Biochemist: The target is the transcriptional antiterminator Rof from Methylotuvimicrobium: MKNQPIACEFHDYIEIACMYGYRVKLMLTEHRIVEGKATDILTEQDKREFLVIDNGERQKVELSEIVEMETRTPGAKFQNIRFK

The starting antibody Fv, with its heavy (HC) and light (LC) chains each numbered sequentially, is: VH: EVQLVESGGGLVKPGGSLRLSCAASGFTISIYAMHWVRQAPGKGLEWVSSISGVYGDIYYADSVKGRFTISRDNSGNSLFLQMNSLRVEDTAVYYCARLNEYITSSSSDSSSNNWGQGTLVTVSS VL: QSVLTQTPSASGTPGQRVTISCSGSRSIMESITIYWFQQFPGAAPQLLIYRNNKRPSGVPARFSGSKSDTSASLAISGLRSEDEAHYYCAATEGNKLIWVFGGGTKVTVL

Here is the predicted structure of the unmutated complex.
């Protein structure tokens, strides 16, 4: 099956997280976890988009793999966004 | 090379306490979820407790809630299990483990699974 | 009792195929990802299969995993004497960092 791009509204939440540098917990497909500060969105040559997470290491997470994003930053504009 | 080395096991009477330690090397403990898993003599594996990496969320099996406390020292790269009000049924080899998969900055996907050698806790009158 | 049920033993002769099952309710099996661990006597468990059917580097191809709506299976093709061990299925409950282990299956090589 083809990978499906995420809906525009979910992309907006990711952009907000990066804009304010939210601390997030990402739950990914196949029950994988990434925790850290959202810092940037990168687009690769093949048009795949990645969220950059900083937790002392710089981790790239493909947007299509995100199942849920939980914010841990106090006062964040949203608390929990389920993508899938 | 990743290594996990448990210590602090021993013989203790029911109602007593022990503190287990797990020294981690080859990776930064504060980034990854860490776990205690135990195995009673001749029995299967039983999950005991976990602490998440960055945020330190803590989880316990129902059988140990209120008696055991998981913690870690990030500067010392070590995991701990404080065991209070010990019972005979807590007798087991206790393993320190890294079980959950995480994405690292240098690779998109890998199986990161590591167990220590175990430390024996015996609770007996 | 574990929510994951394994038969306690299995056996075969060298060269045979042995299949170990790990079962649970449909609702539970649909929400989890299965791991398999191998444990030799006196040693710590070692990861054998992750995310239902993937092998870590160094695990022989004769070990394979599969998962359906109600069960998971570990198959050992070309059974060897060194495969005599206990095998545990295990799962994590999504994003909660909680693990559950099956009761284990002792594989005996006759």

Structural biologist: Every structure and binding outcome here comes from computation rather than measurement.

Biochemist: Were the binder to carry HC S52T/I103V, how would it fare against the starting sequence?

Structural biologist: Likely worse. The changes add a methyl group in CDR-H2 and remove one in CDR-H3. Neither version has a reliable placement on Rof, so contacts cannot explain the difference.

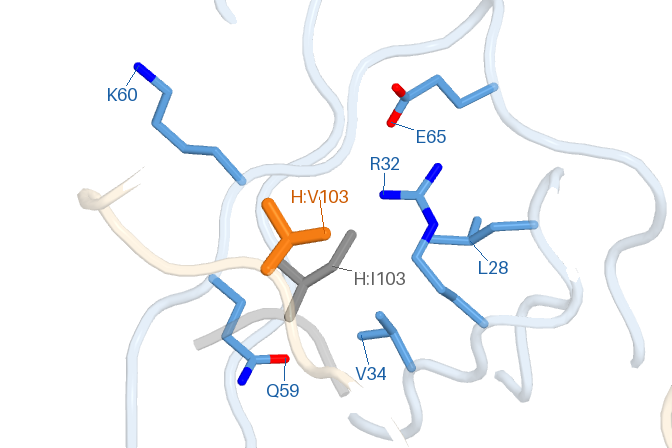
HC I103V near target L28, R32 and Q59, with the old side chain gray, the new one orange and target residues blue. These views use one predicted model apiece and draw its polar contacts as dashes; the text goes by what most predictions agree on, which may be fewer bonds.

Biochemist: Tell me what HC S52Y/LC T92Q does to affinity.

Structural biologist: It lowers predicted affinity. Two small hydroxyl side chains give way to an aromatic ring in CDR-H2 and a longer amide in CDR-L3. The docking remains uncertain, so I cannot blame either one.

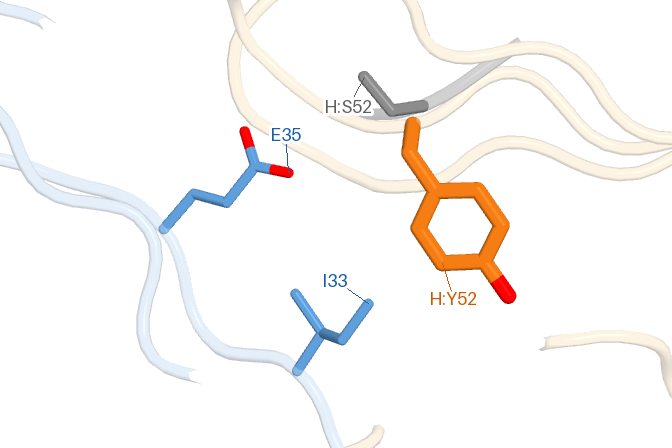
HC S52Y with target I33 and E35.

Biochemist: What is the expected effect of HC S52H alone?

Structural biologist: It is expected to diminish binding. Histidine is much bulkier than serine, but there is no dependable complex to show whether size is the problem. The starting design remains the parent sequence.

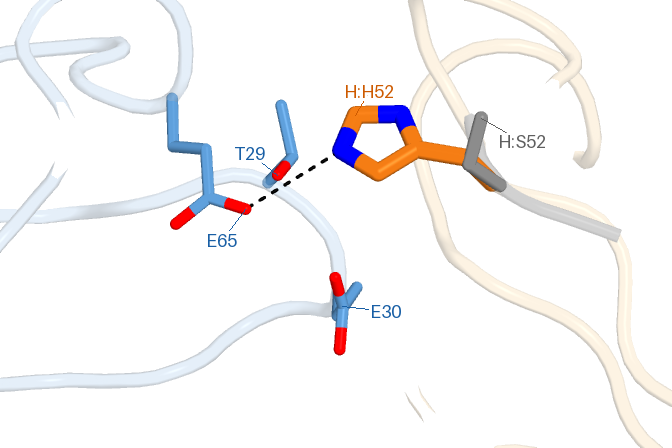
HC S52H with target T29, E30 and E65, the old binder superposed on the new pose.

Biochemist: Should HC Y55F/LC L97D be considered a gain-of-binding candidate?

Structural biologist: Yes, the predicted gain is large, and it becomes the parent sequence. The antibody now has a well-defined position. In CDR-H2, HC F55 lies against target R23, V24, K25, E35 and R72, with a backbone hydrogen bond to that glutamate. Long charged side chains have hydrocarbon stems, which plausibly suit a ring without a hydroxyl. LC D97 in CDR-L3 sits near target E35, a pairing of negative charges with no obvious benefit. Since the changes arrive together, neither gets sole credit.

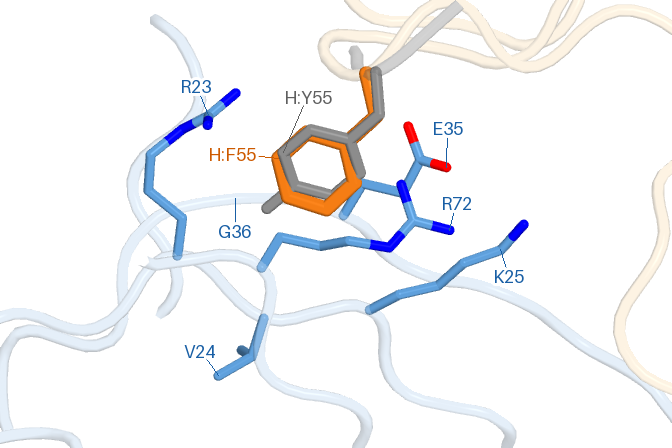
HC Y55F with target R23, V24, K25, E35 and R72.

Biochemist: How would HC F55Y/I103Y fare against this parent sequence?

Structural biologist: Likely far worse. In the parent, HC F55 covers the patch around target V24, and HC I103 rests on target R32. With both as tyrosine, the antibody no longer docks convincingly. The restored hydroxyl at HC 55 may be hard to accommodate, but this candidate cannot separate the two changes.

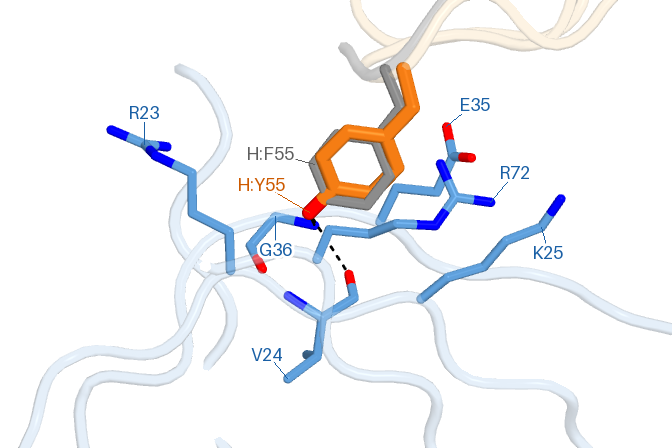
HC F55Y with target R23, V24, K25, E35 and R72.

Biochemist: What does HC S105T/LC R51G do to affinity?

Structural biologist: It lowers computed affinity. HC S105 in CDR-H3 lies against target K60, whereas threonine only grazes target F50 and E62. LC R51 in CDR-L2 contacts target E30 and R32, forming a salt bridge with the glutamate, and glycine gives up nearly all of that. HC Y102 also loses its packing and hydrogen bond with target E57. Removing the like-charge pairings of LC R51 with target R32 and LC D97 with target E35 apparently does not compensate.

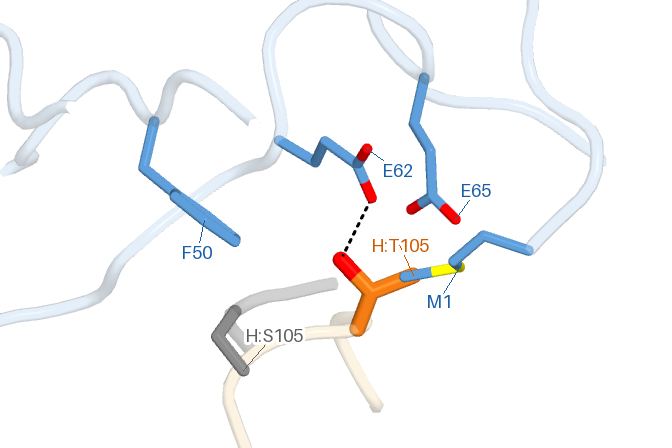
HC S105T with target F50 and E62, the old binder superposed on the new pose.

Biochemist: In short, what effect should I expect from LC K54R?

Structural biologist: Essentially no effect on predicted binding. This CDR-L2 lysine just brushes target E30, and arginine makes a salt bridge with it. That glutamate already pairs with LC R51, so a second partner may add little. The change is not kept.

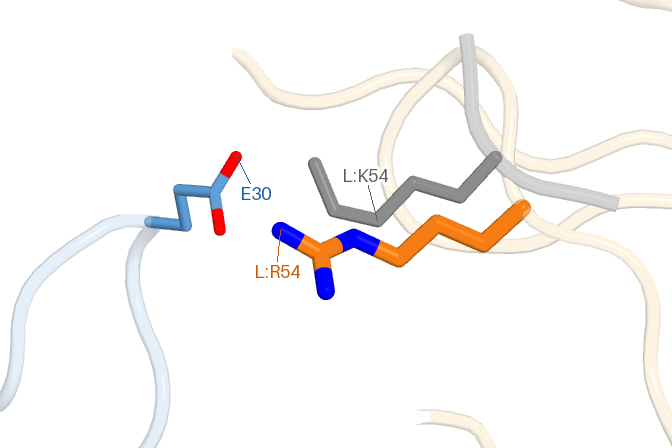
LC K54R with target E30.

Biochemist: Does HC D57T count as a gain of binding?

Structural biologist: No, the modelled loss is large. HC D57 in CDR-H2 forms salt bridges with target K25 and R72, despite lying near target E35. With neutral threonine, no reliable complex emerges, suggesting that those bridges help hold the antibody in place.

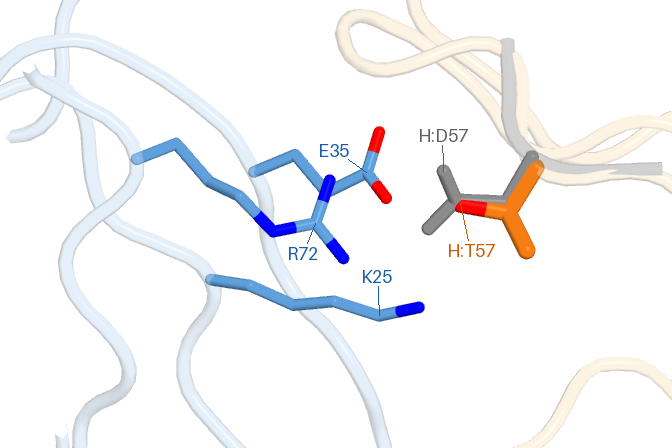
HC D57T with target K25, E35 and R72, the candidate superposed on the earlier design's pose.

Biochemist: Were the binder to carry LC S31N, how would it compare?

Structural biologist: Likely on par with the parent sequence, which stays. Serine and asparagine at this CDR-L1 position both hydrogen-bond to target H31 through their backbone, which is probably why the swap matters so little.

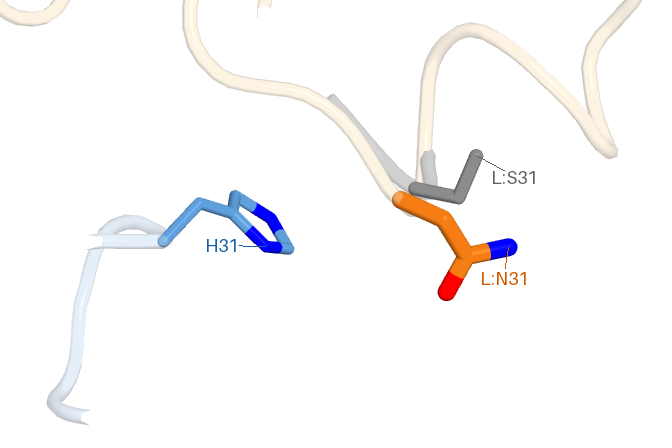
LC S31N with target H31.

Biochemist: Tell me what LC R51A does to affinity.

Structural biologist: It is predicted to lower it. Alanine still touches target E30, but loses the salt bridge and the contact with target R32. HC Y102 also comes away from target E57 and Q59. This single change shows that the arginine matters in the model. Its reach and charge, missing from both alanine and glycine, seem to outweigh any repulsion from target R32.

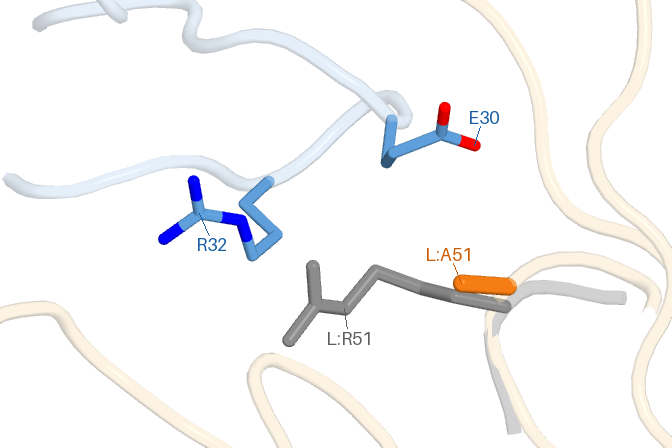
LC R51A with target E30 and R32.

Biochemist: What is the expected effect of HC I103Y/LC E93Q?

Structural biologist: Binding is expected to weaken. HC Y103 keeps the contact with target R32, reaches target L28 and hydrogen-bonds to target E65. In CDR-L3, LC Q93 loses only a glancing contact with target H31, so the contacts do not explain the decline. The complex does survive with HC Y103 here, which hints that HC F55Y drove the earlier loss of docking.

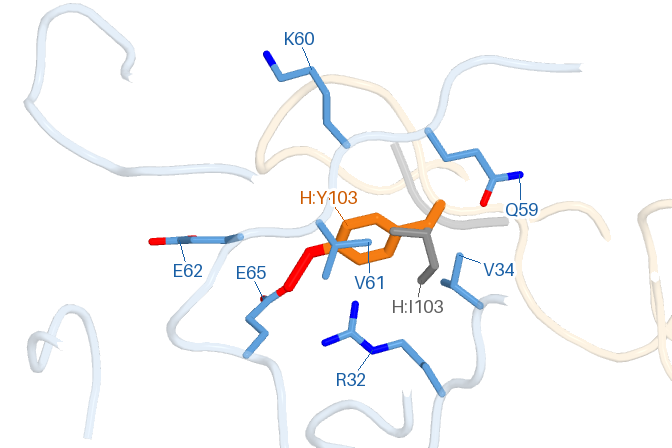
HC I103Y with target R32, Q59 and E65.

Biochemist: Should HC D57N be considered a gain-of-binding change?

Structural biologist: No, predicted binding falls sharply, and the placement becomes uncertain. Asparagine is nearly the same shape as aspartate but cannot form salt bridges with target K25 and R72. That points to the negative charge as the property this position needs.

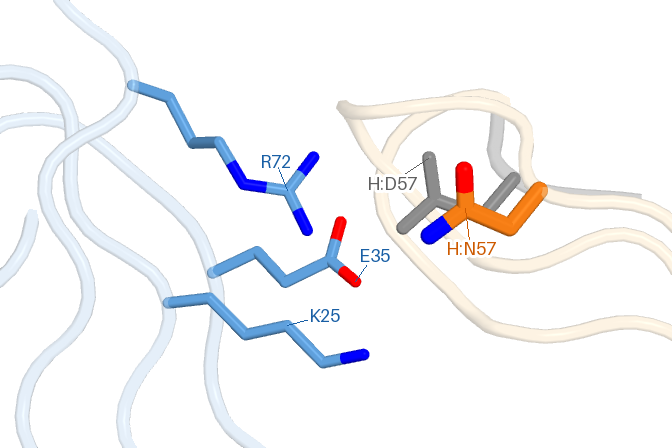
HC D57N with target K25, E35 and R72.

Biochemist: How would a candidate with HC Y59W/LC S31N fare?

Structural biologist: Likely about the same, and neither change is kept. HC Y59 in CDR-H2 hydrogen-bonds to target K25, which tryptophan only skims, while LC N31 retains the backbone bond to target H31. LC D97 is also no longer close to target E35. Either the lost hydrogen bond is worth little or small effects cancel.

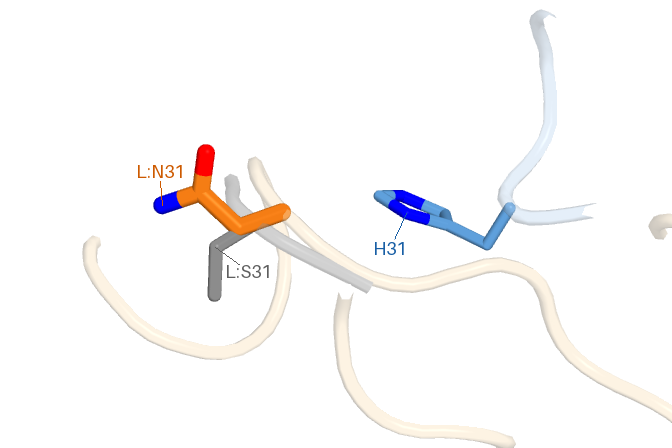
LC S31N with target H31.

Biochemist: What does HC I31T/LC G94Y do to affinity?

Structural biologist: It raises predicted affinity greatly, giving a new parent sequence. LC G94 in CDR-L3 hardly reaches target H31. Tyrosine spreads across target M27, H31 and V67, makes a backbone hydrogen bond to that histidine, and hydrogen-bonds to target E68 and R82. A ring with a polar tip seems well suited to a nonpolar patch bordered by charges.

In CDR-H1, HC T31 keeps isoleucine's contacts with target N55 and E57 and adds a hydrogen bond to the backbone of target N55. Nearby, HC Y32 now meets target E57, and LC T92 gains a backbone bond to target H31. The new tyrosine makes the more visible difference, but neither change is tested alone.

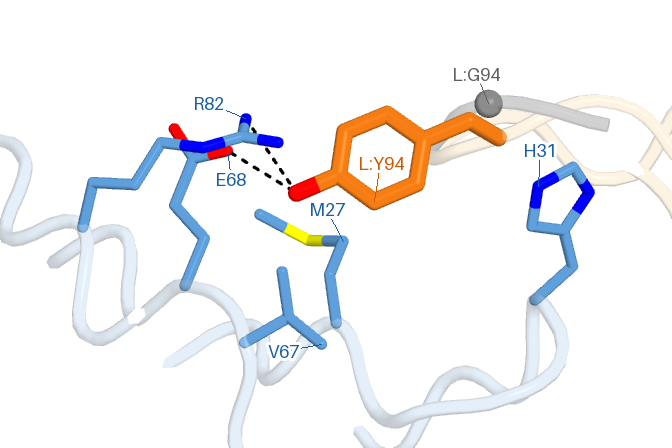
LC G94Y with target M27, H31, V67, E68 and R82.

Biochemist: Briefly, what is the expected effect of LC N95G?

Structural biologist: It is expected to enhance binding, and it joins the parent sequence. Glycine keeps the backbone hydrogen bond to target K25 and gives up asparagine's contact with target M27, so contacts alone do not account for the gain. Glycine's backbone freedom may let CDR-L3 settle more comfortably around LC Y94.

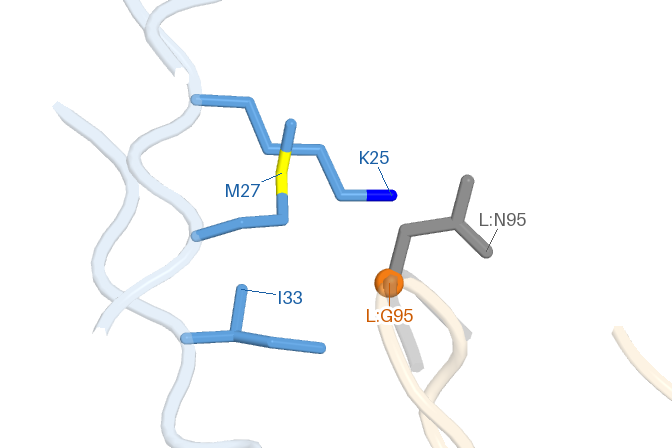
LC N95G with target K25, M27 and I33.

Biochemist: Is HC D57R a gain-of-binding candidate?

Structural biologist: No, it shows a large predicted loss. The salt bridges with target K25 and R72 disappear, and the antibody docks differently, with HC R57 hydrogen-bonding to the backbone of target C18, M19 and T39. A positive charge is presumably unwelcome at the original basic site. This agrees with threonine and asparagine, which also lack the negative charge.

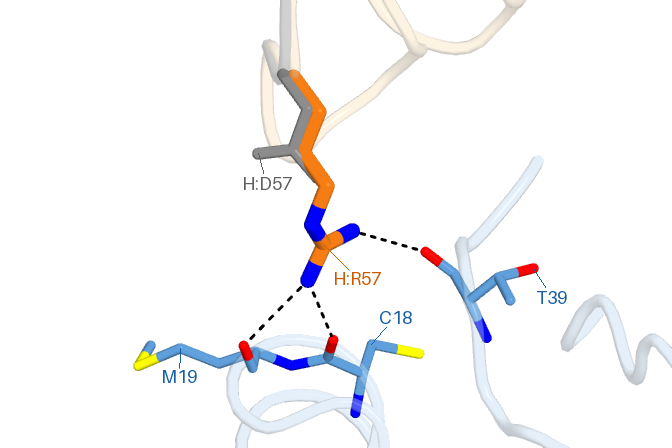
HC D57R with target C18, M19 and T39, the old binder superposed on the new pose.

Biochemist: Were the binder to carry LC I32L/Y94R, how would it fare?

Structural biologist: Likely far worse than the parent sequence. LC I32 in CDR-L1 sits against target H31, while leucine makes only slight contact. LC R94 still touches that histidine and forms a salt bridge with target E68, but loses the backbone bond and the packing on target M27 and V67, and brings positive charge near target R82. HC I103 also loses its backbone bond to target Q59. A salt bridge seems a poor substitute for the ring, though the leucine may share the blame.

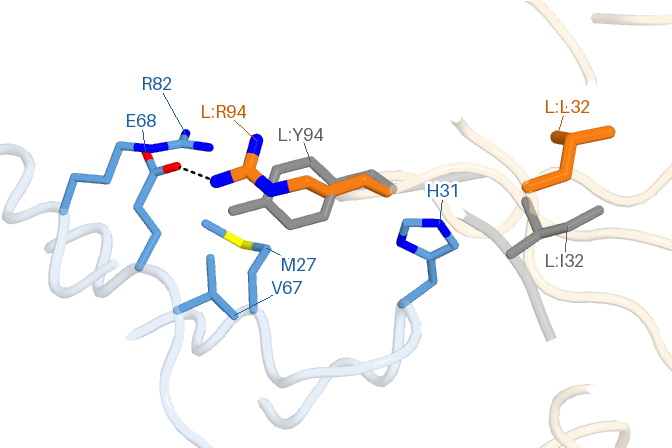
LC I32L/Y94R with target M27, H31, V67, E68 and R82.

Biochemist: Which candidate is best overall?

Structural biologist: The one carrying HC I31T/Y55F and LC G94Y/N95G/L97D, which is predicted to bind far better than the start, through a well-defined interface: VH: EVQLVESGGGLVKPGGSLRLSCAASGFTISTYAMHWVRQAPGKGLEWVSSISGVFGDIYYADSVKGRFTISRDNSGNSLFLQMNSLRVEDTAVYYCARLNEYITSSSSDSSSNNWGQGTLVTVSS VL: QSVLTQTPSASGTPGQRVTISCSGSRSIMESITIYWFQQFPGAAPQLLIYRNNKRPSGVPARFSGSKSDTSASLAISGLRSEDEAHYYCAATEYGKDIWVFGGGTKVTVL

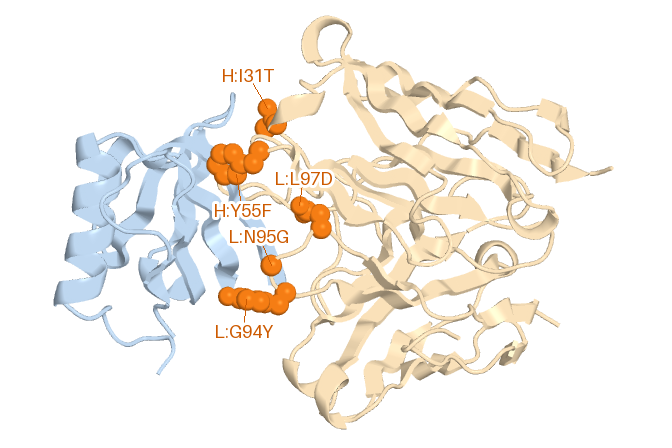
The whole final complex, with the target pale blue, the binder pale orange and side chains that differ from the start as orange spheres.

Biochemist: What does this target want from a binder?

Structural biologist: The predictions favor two main contact regions. In CDR-H2, they favor a negative charge at HC 57 facing target K25 and R72, beside a nonpolar ring at HC 55, while HC S52 and the backbone of HC 53 to 55 hydrogen-bond to target E35. In CDR-L3, they favor tyrosine at LC 94 over target M27, H31 and V67, followed by glycine at LC 95. Around these, they favor a long positive side chain at LC 51 for target E30, with HC T31 bonding to target N55 and HC I103 lying against target R32. The evidence is most direct for HC D57, LC R51 and LC G95, since HC T31, HC F55, LC Y94 and LC D97 enter only in pairs.

The predictions argue against neutralizing or reversing HC D57, shortening LC R51, or replacing HC S52, although that serine is tested only in the uncertain starting complex. Paired changes also cast doubt on tyrosine at HC 55 or HC 103 and arginine at LC 94. An extra salt bridge from LC 54 brings no predicted benefit, so an added contact is not enough reason to keep a change.